The target was a DUF3024 domain-containing protein from Streptosporangiaceae.

Target sequence: METNEREQQFIHLVRLAWDLRHLGIATSVMMARGEPPLLDIAWGVRRPVRIRVIRRAHGWAFIWNPWWSRFWRRDECVWALDASSAERILPAVIA

Starting minibinder sequence: QDPKDELERILEMFRRILAKFNLRIRAKSGGDGGPDVIIISFDVSSDDLPPALDEDDDKEAFIILQSAIRIFMRFAEELLERELDD

Computed backbone of the complex, before any changes:
């Protein structure tokens, strides 16, 4: 049933990028040969933030590794269908 | 005719569609002449940004964009999987 996973990942990232643009954040969504799509945020931040989409048991989730996570060894995640997902990602982008 | 010219024509067509949503598309070529990476940029410049829409009009605009992107994904997967001659 999961025959078009890259398309679903890409659509989720496009929706996130659309929402982030409304919050004033410029992004790029990228598709590379043989790799899952990712969303890249480099505008106005100290370090690039790259967001991917992963499939979990109960839905899709955005996952990213903000600059401070290397000190705590944790990835951040939020549910992709959460209506406030862009707002929840925003602090990692601004910091 | 020329595979590189065909690719550039397809990307230009989709670029014009995406420009209506203030989105830009680029393709970065691999060593074999086909695209290695396709990039869609969501710019936030006020000069290029469409006028603010209410929530219902914004949702409708995104649904149209989503449909266009699904069609493009079929091209993008073929473009990213092509092995091209010199």
């Amino acid at each position: 049933m999961e025959t078009n996973e890259r398309e679903q990942q890409f659509i989720h990232l496009v929706r996130l990028a659309w929402d982030l643009r409304h919050l004033g954040i410029a992004t790029s969504v990228m598709m590379a040969r043989g790799e899952p799509p990712l969303l890249d945020i480099a505008w106005g931040v100290r370090r690039p933030v790259r967001i991917r989409v992963i499939r979990r048991a109960h839905g899709w989730a955005f996952i990213w590794n903000p600059w401070w996570s290397r000190f705590w060894r944790r990835d951040e995640c939020v549910w992709a269908l959460d209506a406030s997902s862009a707002e929840r990602i925003l602090p990692a982008v601004i910091a | 005719q020329d595979p590189k010219d065909e690719l550039e024509r397809i990307l230009e067509m989709f670029r014009r569609i995406l420009a209506k949503f203030n989105l830009r598309i680029r393709a970065k070529s691999g060593g074999d002449g086909g695209p290695d990476v396709i990039i869609i940029s969501f710019d936030v410049s006020s000069d290029d940004l469409p006028p603010a829409l209410d929530e219902d009009d914004d949702k409708e605009a995104f649904i149209i964009l989503q449909s266009a992107i699904r069609i493009f994904m079929r091209f993008a997967e073929e473009l990213l999987e092509r092995e091209l001659d010199d």

All structures and binding outcomes here were predicted by computation, and none was measured in an assay.

## Mutant 1: Ala61Ile

Ala61, in the binder's second helix, only grazed the target's Trp18. With Ala61Ile, predicted binding was about the same as for the starting design, which remained the baseline. The larger isoleucine did pack against Trp18, but other binder residues already covered that ring, so the addition probably had little to offer.

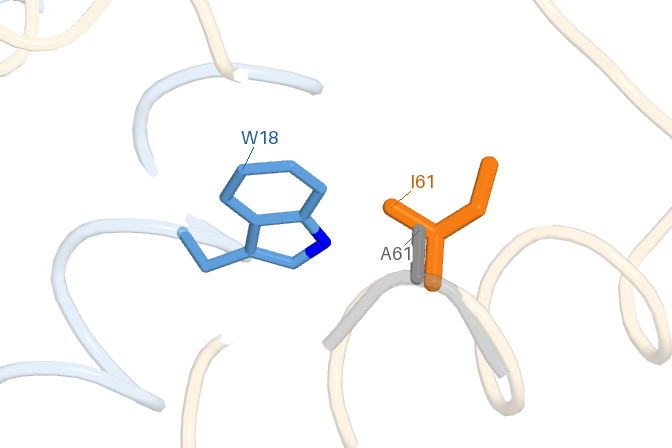
Ala61Ile beside the target's Trp18, with the old side chain in gray, the new one in orange and target residues in blue. Each close-up shows one of several predicted models, with close polar atoms joined by dashes; the text counts only contacts that most of the models share.

## Mutant 2: Phe21Tyr + Met73Phe + Glu77Ala

Phe21, in the binder's first helix, lay against the target's Trp18 and made a backbone hydrogen bond to its Arg21. In the second helix, Met73 touched target residues Glu7, Phe10 and Met31, while Glu77 brushed Arg6.

These replacements were expected to leave binding as it was, and were not kept. Tyr21 preserved the old contacts, Phe73 extended its reach to the target's Arg6, and Ala77 skimmed Met31. Any individual gains and losses may have cancelled.

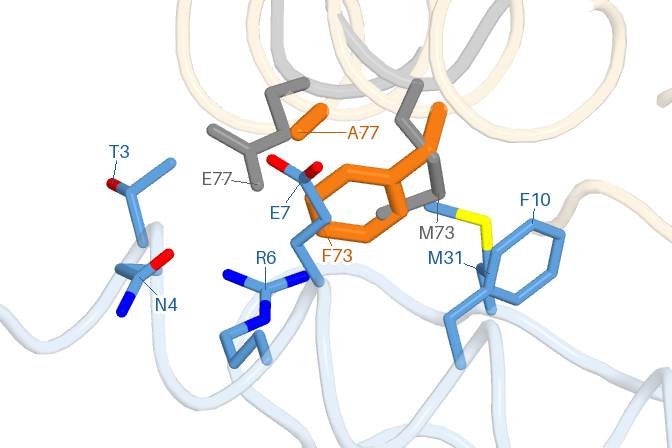
Met73Phe and Glu77Ala near the target's Arg6, Glu7, Phe10 and Met31.

## Mutant 3: Leu7Tyr + Phe21Tyr

Both sites lay in the binder's first helix, where Leu7 had no lasting target contact and Phe21 touched the target's Trp18 and Arg21. In the prediction, this mutant bound as strongly as the baseline, which stood. Tyr7 stayed off the interface, and Tyr21 again behaved like phenylalanine, its hydroxyl apparently adding nothing.

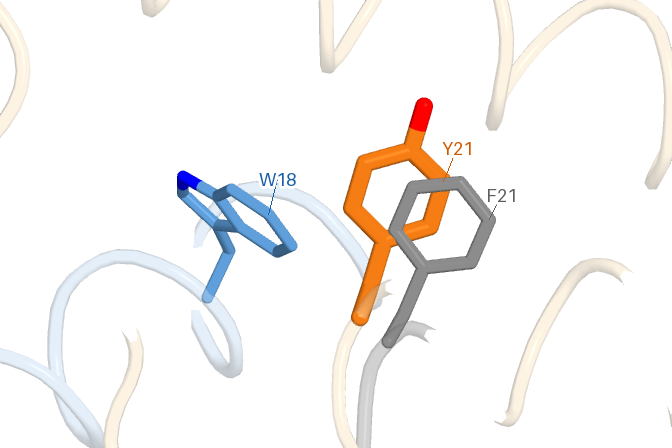
Phe21Tyr next to the target's Trp18.

## Mutant 4: Val37Asn + Ile39Trp + Phe62Arg

On the binder's second strand, Val37 rested against the target's Ala32 and Ile39 against its Met30. Phe62, in the second helix, covered target residues Val14, Arg15 and Trp18.

As for this combination, the binder ended up with far worse predicted binding and was discarded. No reliable arrangement of the complex emerged. Arginine plausibly clashed in character with a hydrophobic patch beside the positive Arg15, but either strand replacement could also have been responsible.

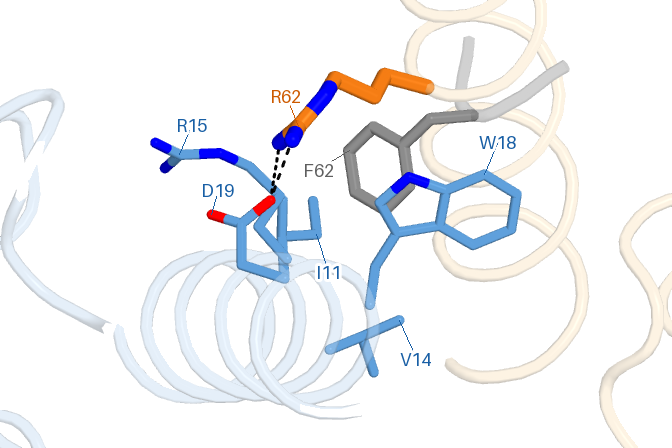
Phe62Arg with the target's Val14, Arg15 and Trp18.

## Mutant 5: Asn22Asp

Asn22, in a binder loop, formed a backbone hydrogen bond to the target's Arg21. With Asn22Asp, computed binding stayed put, as did the baseline. Aspartate kept that bond without forming a salt bridge, which suggested that side-chain charge mattered little here.

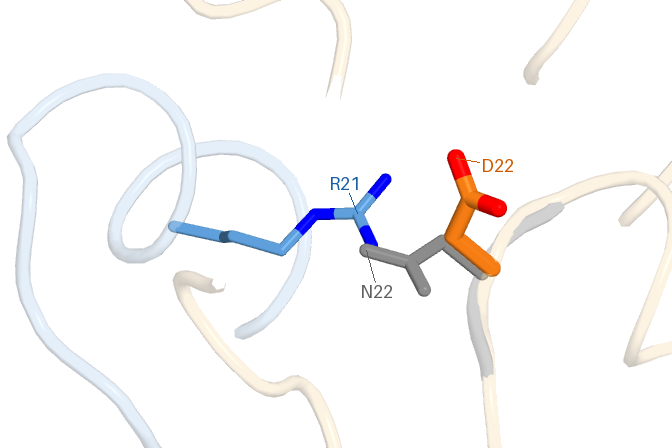
Asn22Asp near the target's Arg21.

## Mutant 6: Val37Gln + Asp58Lys + Met73Phe

The binder's strand residue Val37 touched the target's Ala32. In the second helix, Asp58 hydrogen-bonded to target residues Trp18 and His22, and Met73 contacted Glu7, Phe10 and Met31.

This mutant was predicted to show stronger binding and became the baseline. Gln37 still touched Ala32. Lys58 gave up the hydrogen bonds, but lay against Trp18 and formed a salt bridge with the target's Asp19. Phe73 added contact with the target's Arg6. Better charge pairing and broader packing may both have helped, though this comparison could not separate them.

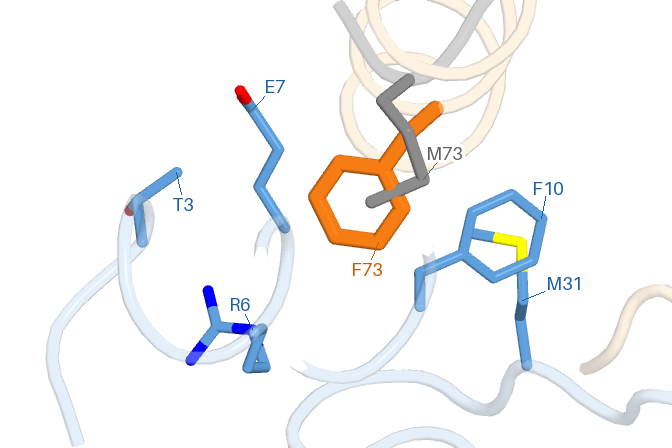
Met73Phe among the target's Arg6, Glu7, Phe10 and Met31.

## Mutant 7: Phe73Met

The binder's Phe73 sat against target residues Arg6, Glu7, Phe10 and Met31. Here was the verdict on Phe73Met: predicted binding was far worse, no dependable pose was found, and phenylalanine stayed.

A rigid aromatic ring probably filled this site between the target's helix and strand better than flexible methionine. The need seemed to depend on context, however, since methionine had served in the starting design and mutant 2 had gained nothing overall with Phe73.

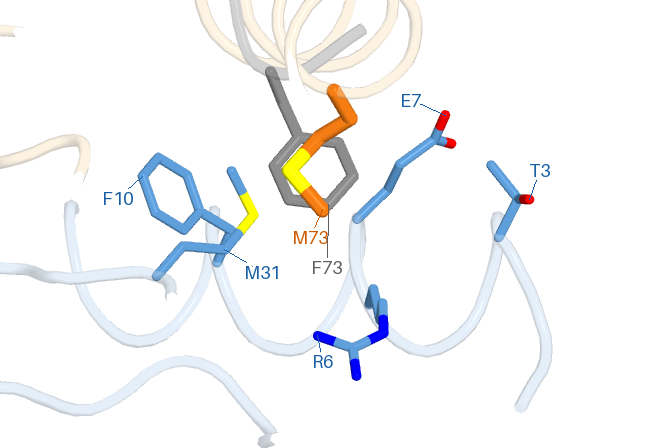
Phe73Met facing the target's Arg6, Glu7, Phe10 and Met31.

## Mutant 8: Asp36Gln + Glu77Ile

In the baseline, the binder's strand residue Asp36 only brushed the target's Met31, Ala32 and Arg33, while Glu77 formed a salt bridge with its Arg6. The pair of replacements was expected to leave binding unchanged and was not adopted. Gln36 made a backbone hydrogen bond with Arg33, and Ile77 leaned on Arg6. The salt bridge appeared dispensable, or else the new contacts offset its loss.

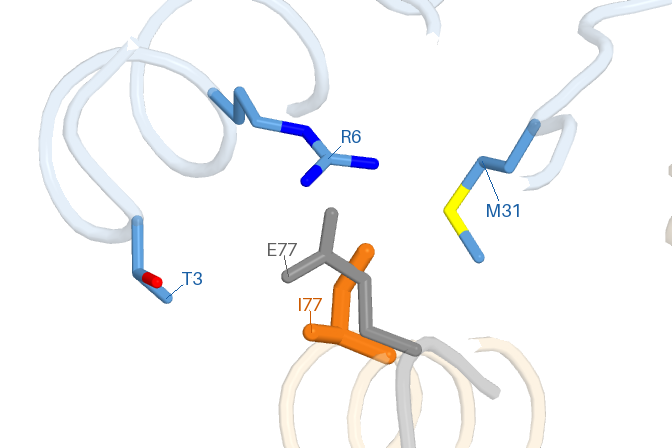
Glu77Ile with the target's Thr3, Arg6 and Met31.

## Mutant 9: Leu23Gln + Phe73His

Leu23, on the binder's first strand, touched the target's Trp18 and Arg21, and Phe73 occupied the site beside its Phe10 and Met31. When evaluated, this mutant was predicted to bind far more weakly than the baseline and was dropped. It yielded no trustworthy pose. Both replacements put polar groups where hydrophobic ones had packed. Histidine's smaller ring may have been a poor substitute, but Gln23 could have shared the blame.

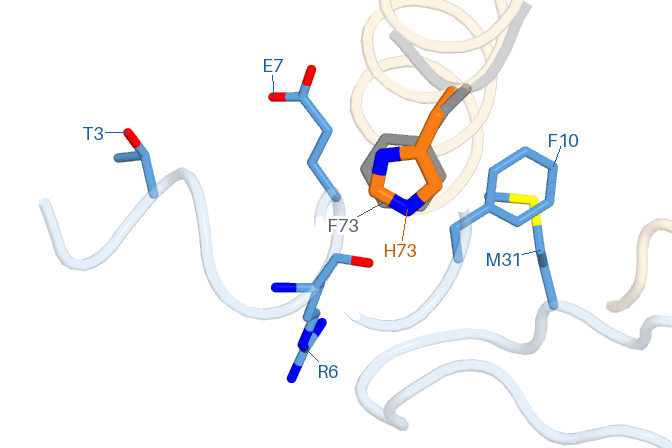
Phe73His near the target's Arg6, Glu7, Phe10 and Met31.

## Mutant 10: Ala76Pro

Ala76, in the binder's second helix, nestled against the target's Met31. As for Ala76Pro, modelled binding ended up far worse, so alanine remained. Pro76 touched the target's Arg33 instead, and binder residues Leu65, Ile69 and Phe72 lost their respective contacts with Trp18, Val14 and Phe10. Proline lacks the amide hydrogen needed for helical hydrogen bonding, so it probably distorted the helix.

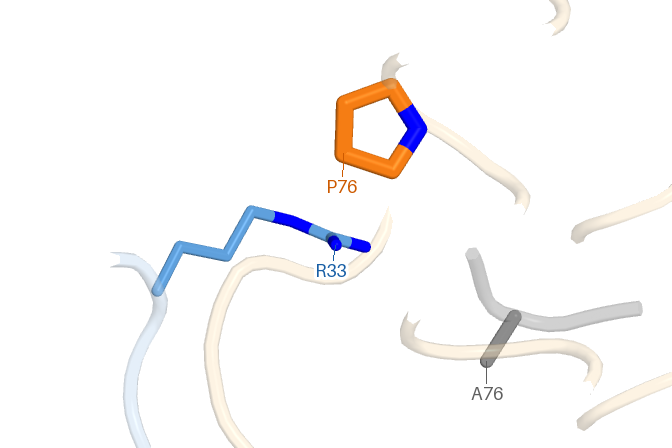
Ala76Pro near the target's Arg33, with the old binder laid onto the new pose.

## Mutant 11: Ile38Val + Glu77Met

The binder's Ile38 paired backbone to backbone with the target's Met31, and Glu77 held the salt bridge to its Arg6. With both replaced, predicted binding held steady, and the baseline was retained. Val38 kept the pairing, as suited another branched, strand-favoring residue. Met77 traded the salt bridge for packing against Met31, again suggesting a tolerant position.

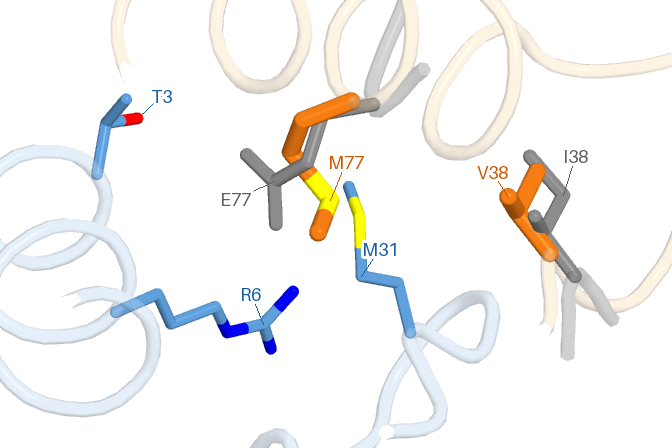
Ile38Val and Glu77Met with the target's Thr3, Arg6 and Met31.

## Mutant 12: Asp43Gly

Asp43, in the loop after the binder's second strand, had only marginal contact with the target's Arg21. Asp43Gly was expected to bind more strongly than the baseline and took its place.

Gly43 was just as peripheral. Elsewhere, the binder's Phe42 regained contact with the target's Trp18 and Lys58 reached its His22, but mutant 8 had shown the same shifts without benefit. The contacts therefore did not explain the result. Glycine's backbone freedom may have eased the exit from the strand.

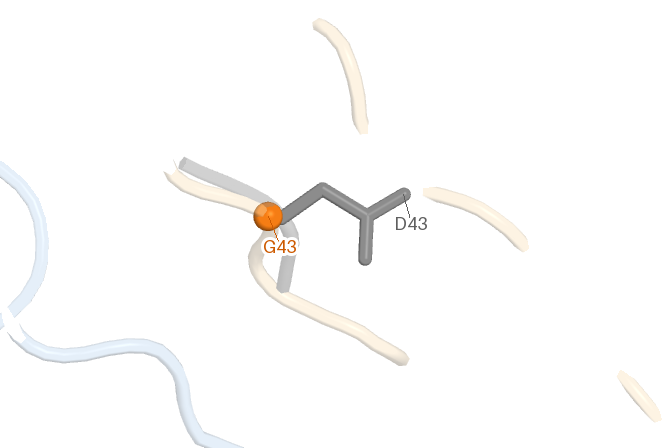
Asp43Gly, with no target residue close enough to be drawn.

## Mutant 13: Leu65Val + Glu77Gln + Leu80Phe

Along the binder's second helix, Leu65 touched the target's Trp18 and Glu77 paired with its Arg6. Leu80 lay against target residues Met31 and Ala32, with a backbone hydrogen bond to Arg33.

The upshot was worse predicted binding, and the mutant was set aside. Val65 still reached Trp18, Gln77 lost the salt bridge and merely grazed Met31, and Phe80 contacted Met31, Ala32 and Arg33 without the hydrogen bond. Given the earlier tolerance at position 77, valine's weak helix preference or phenylalanine's bulk seemed likelier causes.

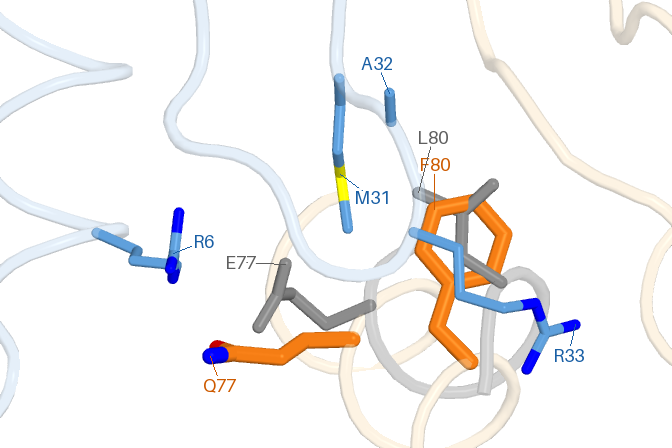
Leu80Phe and Glu77Gln near the target's Arg6, Met31, Ala32 and Arg33.

## Mutant 14: Ile40Asp + Phe62Asp

The binder's strand residue Ile40 touched the target's Phe10 and paired with the backbone of its Val29. Phe62 covered target residues Val14, Arg15 and Trp18.

These replacements were expected to weaken binding greatly and were rejected. The binder shifted, with Asp40 now bonding to the target's Arg33 backbone and Asp62 forming a salt bridge with Arg15. Burying a carboxylate against hydrophobic residues is costly, which probably drove the rearrangement, although neither replacement was tested alone.

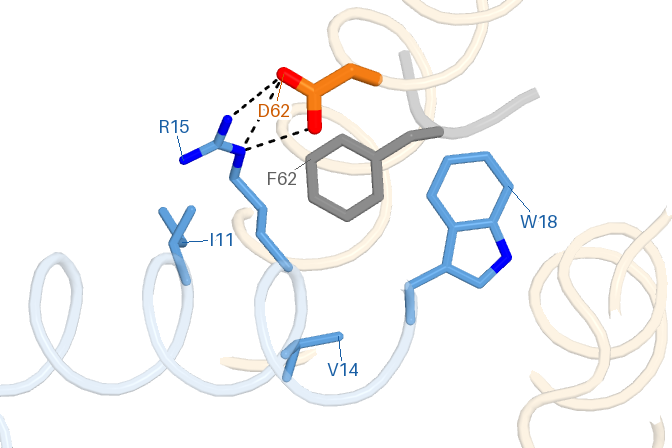
Phe62Asp beside the target's Ile11, Val14, Arg15 and Trp18.

## Mutant 15: Ile40Leu

Ile40 joined the binder's strand to the target's Val29 backbone while resting against its Phe10. On evaluation, Ile40Leu was computed to bind as strongly as the baseline, so isoleucine was kept. Leu40 preserved the backbone bond but lost Phe10, which the binder's Phe72 now touched. A similarly sized hydrophobic residue apparently sufficed.

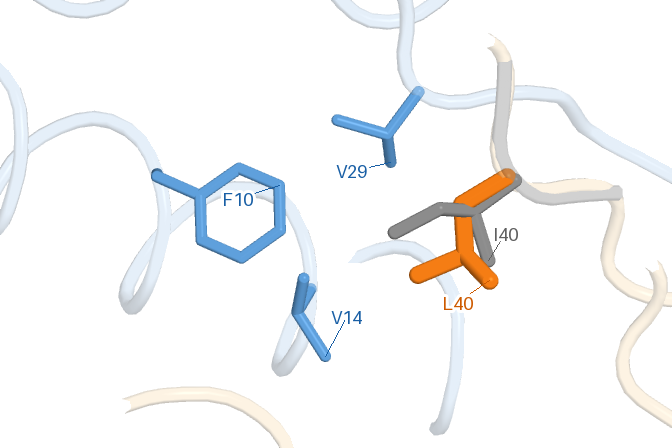
Ile40Leu among the target's Phe10, Val14 and Val29.

## Mutant 16: Gly43Asp + Glu77Tyr + Leu80Asn

The binder's Gly43 lay at the fringe of the target's Arg21, Glu77 paired with its Arg6, and Leu80 contacted its Met31, Ala32 and Arg33. As for this mutant, predicted binding ended up worse, leaving the baseline in place.

Asp43 made a backbone hydrogen bond to Arg21, and Tyr77 touched and hydrogen-bonded to the target's Thr3. Asn80 fell out of steady contact, and the binder's Ala76 lost Met31. Undoing the favorable glycine replacement probably contributed, as may the thinner hydrophobic cover on Met31.

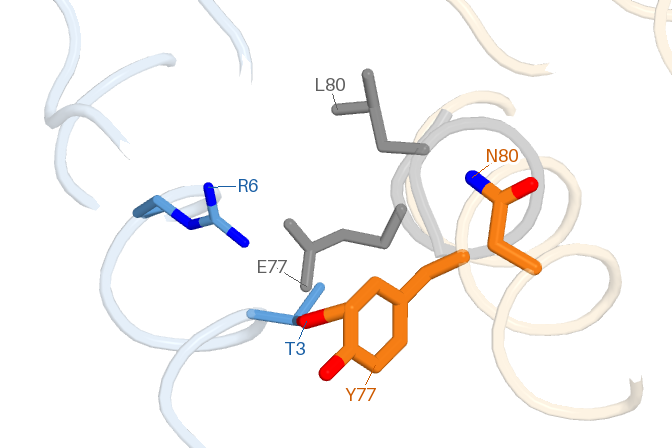
Glu77Tyr and Leu80Asn with the target's Thr3 and Arg6, the old binder laid onto the new pose.

## Mutant 17: Pro50Arg + Arg74Tyr

Pro50, in a binder loop, had no lasting target contact, while Arg74, in the second helix, formed a salt bridge with the target's Glu7. With this pair, predicted binding went up, and both replacements were kept.

Arg50 stayed off the interface. Tyr74 packed against the target's Thr3 and Glu7 and hydrogen-bonded to Glu7, which still had a salt bridge to the binder's Arg70. Tyrosine plausibly added packing while keeping a polar link, though an indirect effect of Arg50 could not be excluded.

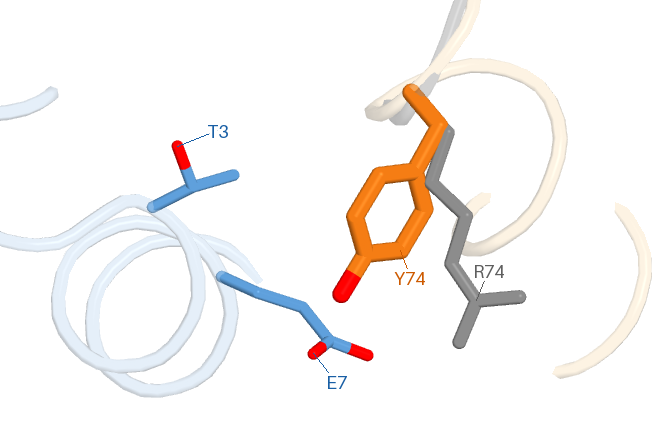
Arg74Tyr against the target's Thr3 and Glu7.

## The final design and what the target favored

Mutant 17 was the best design overall, carrying Val37Gln + Asp43Gly + Pro50Arg + Asp58Lys + Met73Phe + Arg74Tyr. It was predicted to bind far better than the starting design, with a confidently modelled interface.

Final sequence: QDPKDELERILEMFRRILAKFNLRIRAKSGGDGGPDQIIISFGVSSDDLRPALDEDDKKEAFIILQSAIRIFFYFAEELLERELDD

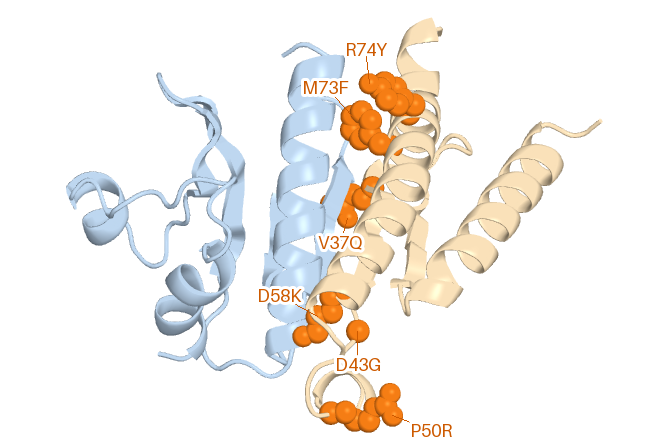
The whole final complex, with the target in pale blue, the binder in pale orange and side chains that differ from the start as orange spheres.

The predictions favored a binder strand whose residues 38, 40 and 42 paired with the backbone of the target's Met31, Val29 and Thr27. Position 40 suited isoleucine or leucine, and flexible glycine was preferred to aspartate at 43. Hydrophobic binder residues Phe21, Phe42, Phe62, Leu65 and Ile69 together covered the target's Phe10, Val14 and Trp18.

Farther along the binder's helix, the models favored phenylalanine at 73 against the target's Phe10 and Met31, with small Ala76 and aliphatic Leu80 also covering Met31. Lys58 and Tyr74 suited the polar rim, though each arrived with other replacements, while position 77 accepted varied side chains.

The predictions argued against proline at helical position 76 and, from combined mutants only, against charges at 40 and 62 or polar residues at 23, 73 and 80. A new salt bridge did not make up for lost hydrophobic packing.